# Reshaping a small β-rich binder against a transcriptional repressor

## The starting design and how it sits

The target is a transcriptional repressor from Solirubrobacterales, possibly a single domain of the full protein. Repressors of this kind turn genes down by binding DNA.

Target sequence: MAHMAHEGWLEHANAVLRGAGLRASAGRSAVVELLGRQSCLLTAQEIADRLRETHSAGSTATVYRALETLHELGLVRRFDSGEGVARYEPVDPSGDHHHHVVMEDSGDVVPFEDPELERAIEGLGERLGLVVTSHDIILRARPALDSG

The binder is a 94-residue minibinder built largely from β-strands joined by loops.

Starting design sequence: GFKLDGIEIEPIFLNFENPEEVEVFVLKDEKGNIQIFVEYPGAEIKSIEVKKNKVIVYYDNGSAVAVKFASERIVDVEVVEKDKNFVHIRLKLR

The two are predicted to dock like this:
Amino acid sequence: MAHMAHEGWLEHANAVLRGAGLRASAGRSAVVELLGRQSCLLTAQEIADRLRETHSAGSTATVYRALETLHELGLVRRFDSGEGVARYEPVDPSGDHHHHVVMEDSGDVVPFEDPELERAIEGLGERLGLVVTSHDIILRARPALDSG
Amino acid sequence: GFKLDGIEIEPIFLNFENPEEVEVFVLKDEKGNIQIFVEYPGAEIKSIEVKKNKVIVYYDNGSAVAVKFASERIVDVEVVEKDKNFVHIRLKLR
């Protein structure tokens, strides 16, 4: 599995949270740390399952609240994998151009970059007389070698 | 206690009337480090004592949280971040 590099994201996220005036929170800090040091995209429940907490009933609610805050601040991207549950990834502060493929056979989510795709989107904006300010692309696919 | 990757992590609540007011979160990341987060909004952290096998968070109201972790695999114990009511501790494993 290709590992997305998030080496600066933890520092960035902490700076944004401090700049927003948010008080330190053990639950949010745990979610931030997990997101910045993991190699896979996770659902809120998968994040909650990796946390251990002295009062077991709080982990899921803590995770949802933390992800909502991070999403509102632009620190995470949320996307629907097609199974009715959202997955989350850190947003690279240097201008992340990553998109995703959902593998229909496994449900895995694979990131990709494609400079030709980015040029095509920019060209479409020009033809339409628009400046494209953002885009989110999710492909659904299966391996080309699997004919069955 | 918590058991992560064969390491037992045991928070002990000292001199609390309601220890359920203390939140302790523990996780193991994919790089093998263990992250510990302790929050108690009822008092301000006065000092933190760091040892090879434990961290003790002392509060200004006389209470304390001792997080015990004993393993020869632990090569470093670091206080990553501290605020009035919150501390983030990292255990580095070999």

Every structure and outcome here was computed, not measured, so real binding could differ from what the models predict.

The starting design had no settled position on the target. The model gave no placement that could be trusted, so no contact can be named for it. What can be described is the binder itself: Leu27 and Asp29 lie on its third strand, Gln35, Phe37 and Glu39 on its fourth, and Phe86 on its ninth, with Val22 and Glu30 in loops. Each mutant below was compared with the best design so far, which at the outset was this one.

## Val22 to Ile, Glu30 to Met, Phe37 to Leu, Glu39 to Asp

This mutant combined two loop changes, at 22 and 30, with two on strand 4, at 37 and 39. Annotation for the four changes together: predicted to be affinity-reducing. The starting design stayed the best so far.

Ile22 added a little bulk, Met30 swapped a negative charge for a nonpolar chain, Leu37 gave up an aromatic ring, and Asp39 kept its charge on a shorter chain. Neither the old nor the new binder had a trustworthy placement, so the contacts do not explain the result, and no single change can be blamed.

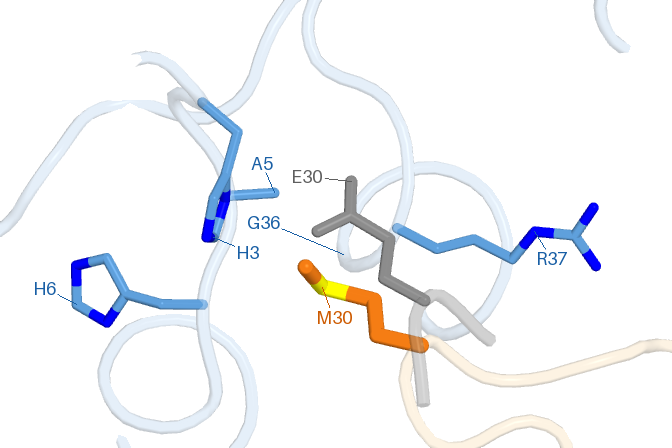
Close-up of Glu30 to Met, with the old binder laid onto the new pose, the old side chain in gray, the new one in orange and target residues His3, Ala5, His6, Gly36 and Arg37 in blue. The close-ups each come from a single predicted structure, whose polar contacts are dashed; the text counts only contacts that most of the models share.

## Glu21 to Thr, Gln35 to Asn, Phe37 to Ile, Phe86 to Gln

Here a loop residue, two strand 4 residues and one on strand 9 changed together. For this variant, the predicted binding affinity declined, and the starting design was kept.

Two aromatic rings went at once: Phe37 became a branched aliphatic residue and Phe86 a polar one. Thr21 removed a negative charge, and Asn35 shortened the side chain while keeping its amide. Again no dependable contacts existed before or after, so the cause stays open.

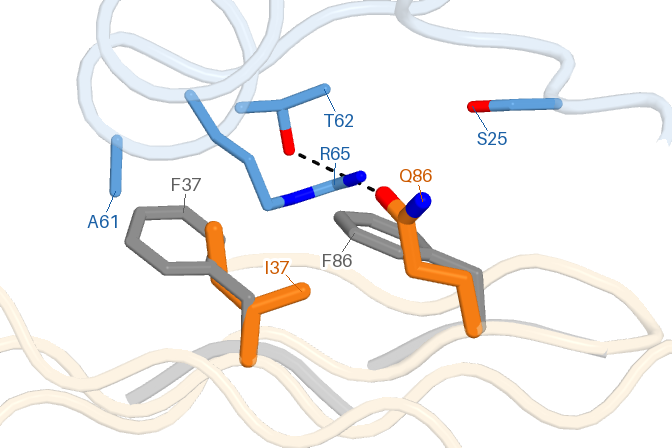
Close-up of Phe37 to Ile and Phe86 to Gln, with the old binder laid onto the new pose and target residues Ser25, Ala61, Thr62 and Arg65 drawn.

## Glu21 to Arg, Asp29 to Phe, Glu30 to Ser

All three changes removed a negative charge from the binder, two in loops and one, at 29, on strand 3. Next to the best design so far, this variant was predicted to bind the target worse, and it was set aside.

Arg21 reversed the charge, Phe29 replaced it with a large nonpolar ring, and Ser30 left a small polar group. The target carries several arginines, so losing acidic groups may have hurt, but without a reliable placement that is only a possibility.

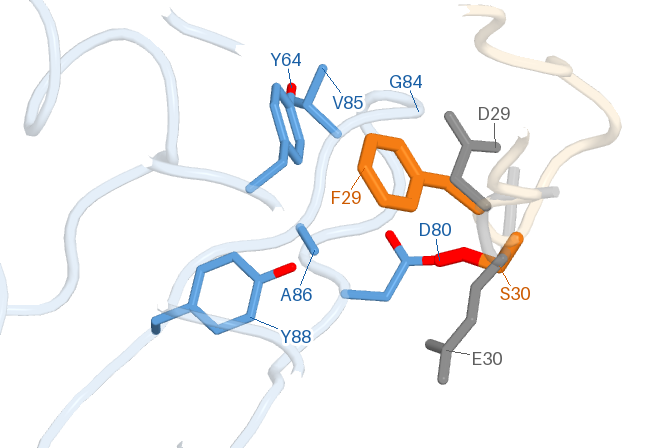
Close-up of Asp29 to Phe and Glu30 to Ser, with the old binder laid onto the new pose and target residues Tyr64, Asp80, Gly84, Val85, Ala86 and Tyr88 drawn.

## Leu27 to Phe

This was a single change on strand 3. Annotation for Leu27 to Phe: predicted to be affinity-enhancing. The mutant became the best design so far, and Phe27 was carried forward.

The model now placed the binder with confidence. Phe27 lay against the target's Glu33, Leu34 and Leu51. The likely reason is size: a phenylalanine ring offers more nonpolar surface to the two leucines than the original side chain did. Because nothing else changed, the predicted gain belongs to this substitution.

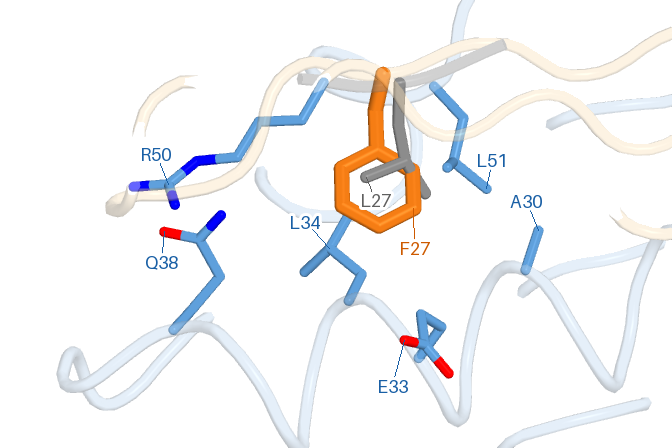
Close-up of Leu27 to Phe, with target residues Ala30, Glu33, Leu34, Gln38, Arg50 and Leu51 drawn.

## Val24 to Met, Phe27 to Leu, Gln35 to Arg

Two strand 3 residues and one strand 4 residue changed, with position 27 returning to leucine. For this variant, the predicted affinity declined, so Phe27 and its neighbors were retained.

Val24 had paired backbone to backbone with the target's Thr54 and rested against it; Met24 held no lasting contact. Leu27 still met Ala30, Glu33 and Leu51 of the target, but no longer Leu34. Arg35 did gain a salt bridge with the target's Glu33, as opposite charges should. Elsewhere, binder Phe13 lost its contact with Thr54, and Glu30 its hydrogen bond to Ser39.

The smaller side chain at 27 probably contributed, since the reverse change had helped by itself. The shares of Met24 and Arg35 cannot be separated.

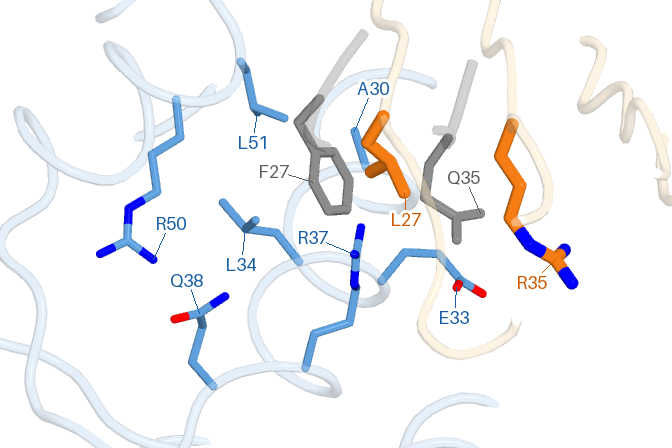
Close-up of Phe27 to Leu and Gln35 to Arg, with target residues Ala30, Glu33, Leu34, Arg37, Gln38, Arg50 and Leu51 drawn.

## Phe2 to Lys

This single change fell on strand 1, near the binder's start. Next to the best design so far, the Phe2 to Lys variant was predicted to bind the target far worse, and it was not kept.

Phe2 had covered the target's Arg52, Glu53 and Thr54. With Lys2, the model lost its confident placement altogether. Lysine replaces a nonpolar ring with a flexible, positively charged chain, and it does so beside a target arginine, which probably explains the loss. As the only change, it points directly to Phe2 as important.

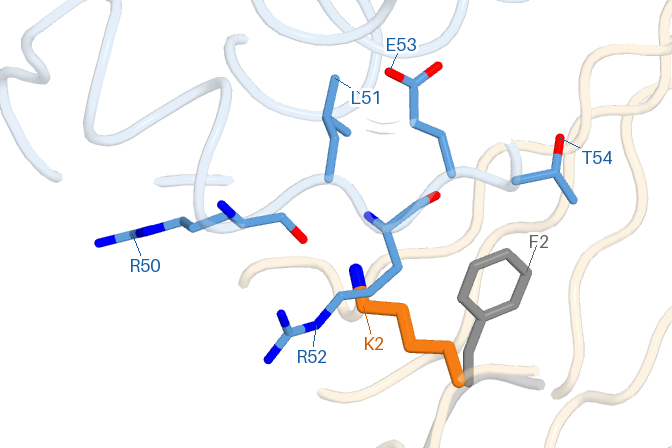
Close-up of Phe2 to Lys, with the variant laid onto the earlier design's pose and target residues Arg50, Leu51, Arg52, Glu53 and Thr54 drawn.

## Phe27 to Leu, Gln35 to Asn, Phe86 to Ser

The changes touched strands 3, 4 and 9. Annotation for this trio: predicted to be strongly affinity-reducing. The best design so far was unchanged.

Before, Phe27 met the target's Glu33, Leu34 and Leu51, Gln35 met Glu33, and Phe86 covered Ala24, Ser25, Ala26 and Ser29. None of these contacts survived with any confidence. Each new side chain was smaller, and Ser86 also replaced an aromatic ring with a polar group, so lost nonpolar surface is a reasonable suspicion. The three effects remain mixed.

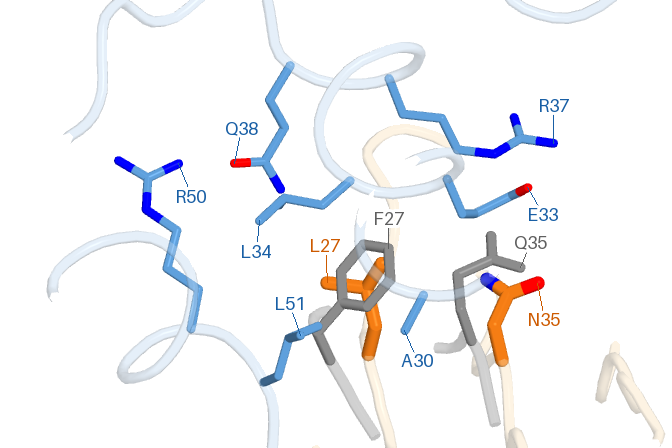
Close-up of Phe27 to Leu and Gln35 to Asn, with target residues Ala30, Glu33, Leu34, Arg37, Gln38, Arg50 and Leu51 drawn.

## Phe27 to Trp, Glu30 to Tyr, Phe37 to Leu, Phe86 to Val

Three aromatic positions and one loop residue changed. For this variant, the predicted affinity declined sharply, and none of the changes was carried forward.

Glu30 had touched the target's Gln38 and Ser39 and hydrogen-bonded to Ser39, both to its backbone and to its side chain. Phe37 had rested on Ala26, Ser29, Ala30 and Glu33. Those contacts, and the ones described for Phe27 and Phe86, were gone from any dependable model. Trp27 stayed aromatic but was larger, while Leu37 and Val86 lost their rings. The combination does not show whether the bulk at 27 or a loss elsewhere mattered most.

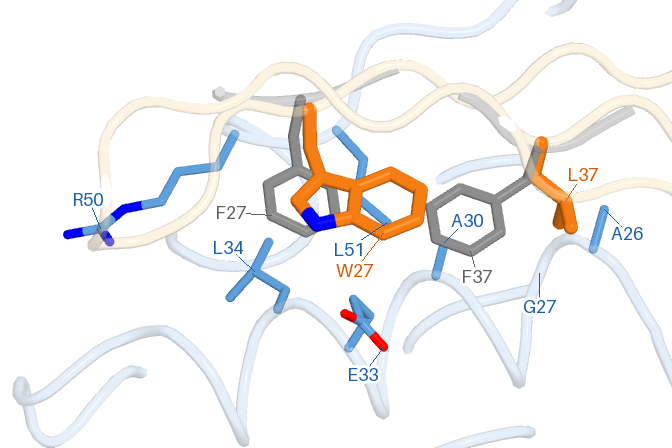
Close-up of Phe27 to Trp and Phe37 to Leu, with the variant laid onto the earlier design's pose and target residues Ala26, Gly27, Ala30, Glu33, Leu34, Arg50 and Leu51 drawn.

## Glu21 to Met

This was a lone loop change. Next to the best design so far, the Glu21 to Met variant was predicted to bind the target about equally well, and the existing design was kept.

Neither Glu21 nor Met21 held a steady contact with the target. Trading a charge for a nonpolar chain probably mattered little because the position lies away from the interface.

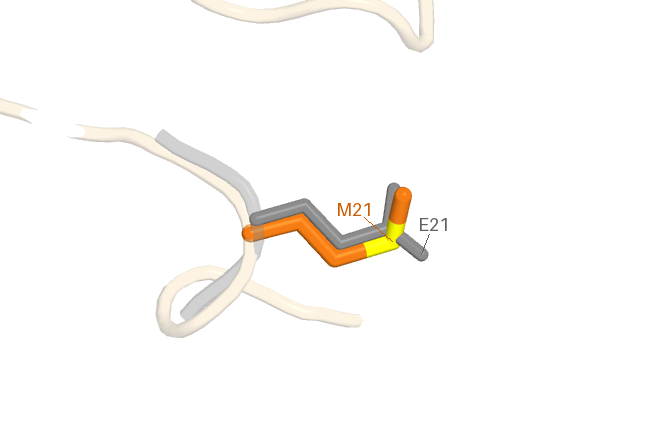
Close-up of Glu21 to Met, where no target residue is close enough to be drawn.

## Phe13 to Tyr, Pro19 to Phe, Lys31 to Tyr

One strand 2 residue and two loop residues changed, each ending as an aromatic. Annotation for the three together: predicted to be affinity-enhancing. The mutant became the best design so far, and all three changes were carried forward.

Phe13 had rested on the target's Thr54, and Tyr13 kept only a marginal contact there. Pro19 had made slight contact with the target's His55, whereas Phe19 lay firmly against it. Lys31 had sat near Arg37 of the target, positive beside positive; Tyr31 rested on that arginine instead. Removing this repulsion and adding ring surface may account for the gain, though the credit cannot be divided.

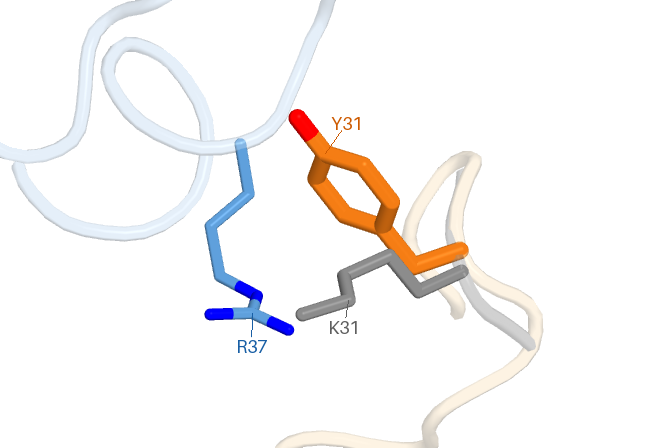
Close-up of Lys31 to Tyr, with target residue Arg37 drawn.

## Val24 to Met, Glu30 to Asp, Glu81 to Leu, Arg90 to Asp

These changes fell on strand 3, a loop, strand 8 and strand 9. For this variant, the predicted affinity improved. It became the best design so far, with all four changes carried forward.

Met24 kept Val24's backbone hydrogen bonds and contact with the target's Thr54. Asp30 kept the contacts with Gln38 and Ser39, and added a salt bridge with the target's Arg50 and a backbone pairing with Arg37. Leu81, like Glu81, held no steady contact. Arg90 had bridged to the target's Glu33 but sat near Arg37 with the same charge; Asp90 formed a salt bridge with Arg37. Phe27 and Gln35 of the binder also came to rest on Arg37, while Gln35 left Glu33 and Glu39 left Ser25.

Better charge matching with the target's arginines is the likeliest reason, but the four changes were not tested apart.

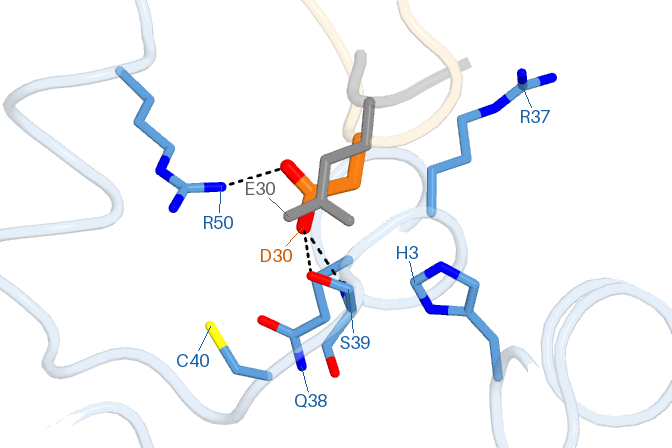
Close-up of Glu30 to Asp, with target residues His3, Arg37, Gln38, Ser39, Cys40 and Arg50 drawn.

## Gln35 to Asn, Phe86 to Ser, His88 to Gln

One strand 4 residue and two strand 9 residues changed. Next to the best design so far, this variant was predicted to bind the target far worse, and it was dropped.

Gln35 had lain against the target's Arg37, Phe86 against Ala24, Ser25, Ala26 and Ser29, and His88 against Glu33. No dependable contact remained. Replacing Phe86 with a small polar residue probably cost nonpolar surface, but Asn35 and Gln88 changed alongside it.

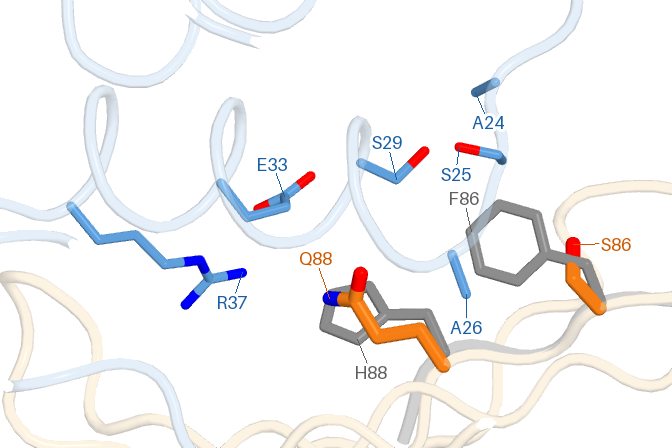
Close-up of Phe86 to Ser and His88 to Gln, with the variant laid onto the earlier design's pose and target residues Ala24, Ser25, Ala26, Ser29, Glu33 and Arg37 drawn.

## Phe19 to Ser, Phe27 to Gln, Gln35 to Asp

A loop residue, a strand 3 residue and a strand 4 residue changed, removing two aromatic rings. Annotation for this set: predicted to be strongly affinity-reducing. The best design so far stood.

Phe19 had rested on the target's His55, with a hydrogen bond from its own backbone. Phe27 had covered Ala30, Glu33, Leu34, Arg37 and Leu51, and Gln35 had touched Arg37. The placement became unreliable. Polar Gln27 suits the target's leucines poorly, a plausible part of the loss. Asp35 brought a negative charge toward Arg37, yet any benefit did not rescue the whole.

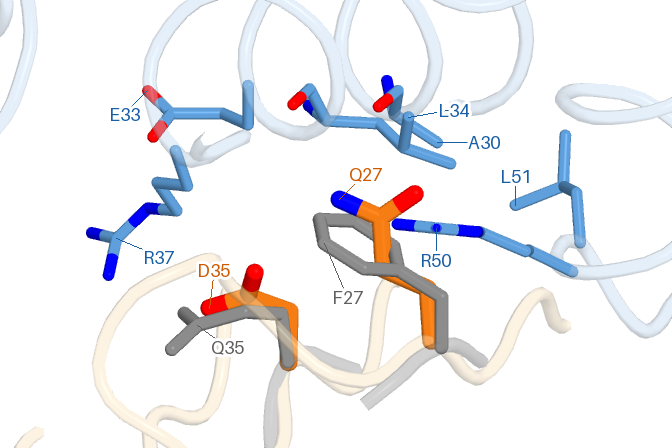
Close-up of Phe27 to Gln and Gln35 to Asp, with the variant laid onto the earlier design's pose and target residues Ala30, Glu33, Leu34, Arg37, Arg50 and Leu51 drawn.

## Asp30 to Leu, Gln35 to Asp, Phe86 to Glu

The changes covered a loop, strand 4 and strand 9. For this variant, the predicted affinity declined steeply, and the earlier residues were kept.

Asp30 had bridged to the target's Arg50 and hydrogen-bonded to Ser39. Leu30 has no charge or polar group with which to do either. Glu86 put a negative charge where a ring had covered small target residues. Both losses probably hurt, but they came together with Asp35, and no confident placement remained to compare.

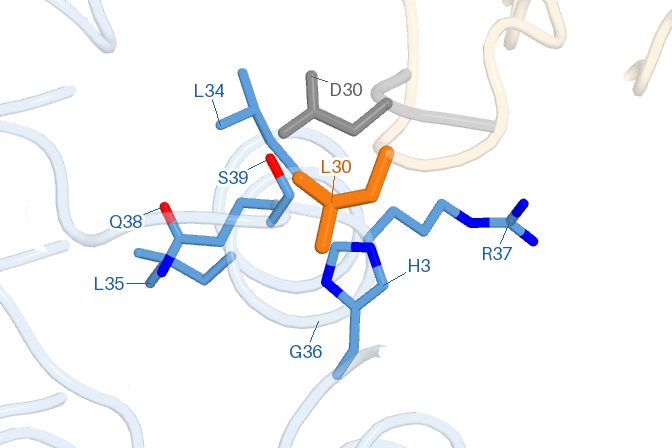
Close-up of Asp30 to Leu, with the variant laid onto the earlier design's pose and target residues His3, Leu34, Leu35, Gly36, Arg37, Gln38 and Ser39 drawn.

## Tyr13 to Asp, Phe19 to Tyr, Phe25 to Asp, Asp30 to Asn

Strands 2 and 3 each took an aspartate, and two loop residues changed more gently. Next to the best design so far, this variant was predicted to bind the target far worse, and it was not carried forward.

Tyr13 had rested on and hydrogen-bonded to the target's His55, which Phe19 also covered. Phe25 had lain against Ala26, Gly27, Ala30, Leu51, Glu53 and Thr62. Asn30 removed the charge that had paired with Arg50. No trustworthy contacts remained. A charged Asp25 in such a largely nonpolar setting, near the target's Glu53, is a likely contributor, but not a proven sole cause.

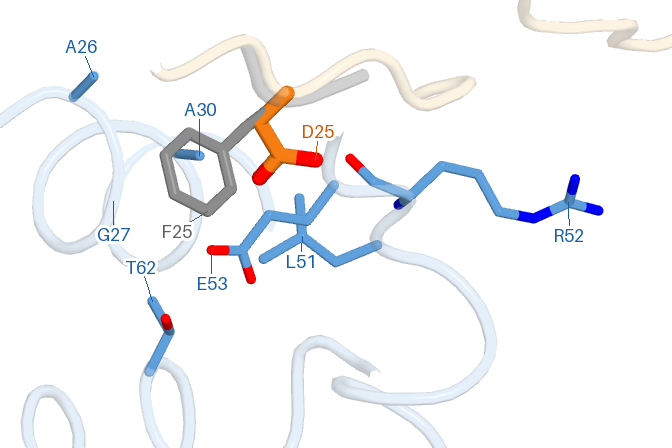
Close-up of Phe25 to Asp, with the variant laid onto the earlier design's pose and target residues Ala26, Gly27, Ala30, Leu51, Arg52, Glu53 and Thr62 drawn.

## The final design

The overall best was the mutant that added Met24, Asp30, Leu81 and Asp90 to the earlier Phe27, Tyr13, Phe19 and Tyr31. It was predicted to bind far better than the starting design, with a confident interface.

Final design sequence: GFKLDGIEIEPIYLNFENFEEVEMFVFKDDYGNIQIFVEYPGAEIKSIEVKKNKVIVYYDNGSAVAVKFASERIVDVEVVLKDKNFVHIDLKLR

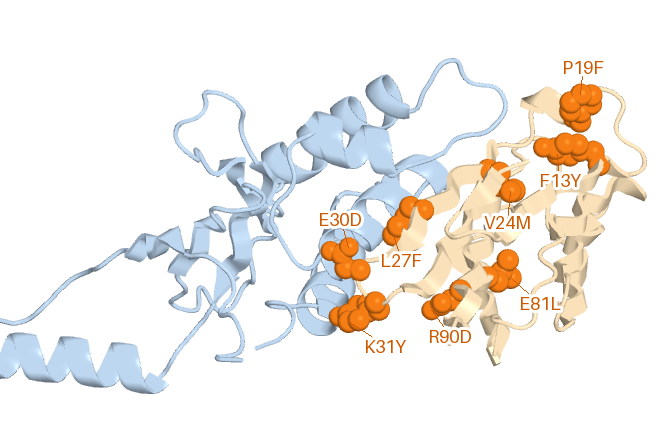
The whole final complex, with the target in pale blue, the binder in pale orange and the side chains that differ from the start shown as orange spheres.

## What this target wants from a binder

The predictions favor a nonpolar, largely aromatic core ringed by well-placed negative charge. The clearest evidence comes from single changes: phenylalanine at binder position 27, facing the target's Ala30, Glu33, Leu34, Arg37 and Leu51, and phenylalanine at position 2, over Arg52, Glu53 and Thr54. Leucine at 27 was weaker, and lysine at 2 was far worse. Tryptophan and glutamine at 27 appeared only in mutants that failed for possibly several reasons.

Phenylalanine also looks well suited to positions 25, 37 and 86, which cover the target's small helical residues and their surroundings. Every replacement tried there sat in a losing mutant, but always with other changes, so the preference is likely, not isolated. Near His55, the predictions favor Tyr13 and Phe19, with the same caution.

Around the target's Arg37 and Arg50, acidic side chains fit best: Asp30 and Asp90 joined in the later gain, and Asp29 also bridges to Arg37. Tyr31 is a sensible neighbor where lysine would repel. Still, negative charge is not welcome everywhere: Asp25 and Glu86 appeared in mutants predicted to be far worse. Gln35 is best left alone for now, since asparagine, arginine and aspartate all appeared in losing combinations. Position 24 tolerates methionine in the final setting, where backbone pairing with Thr54 persists. Position 21 seems to matter little, at least for methionine.

The practical advice is to keep the aromatic core, match the arginines with acids at the edge, and avoid polar or charged replacements beneath the rings.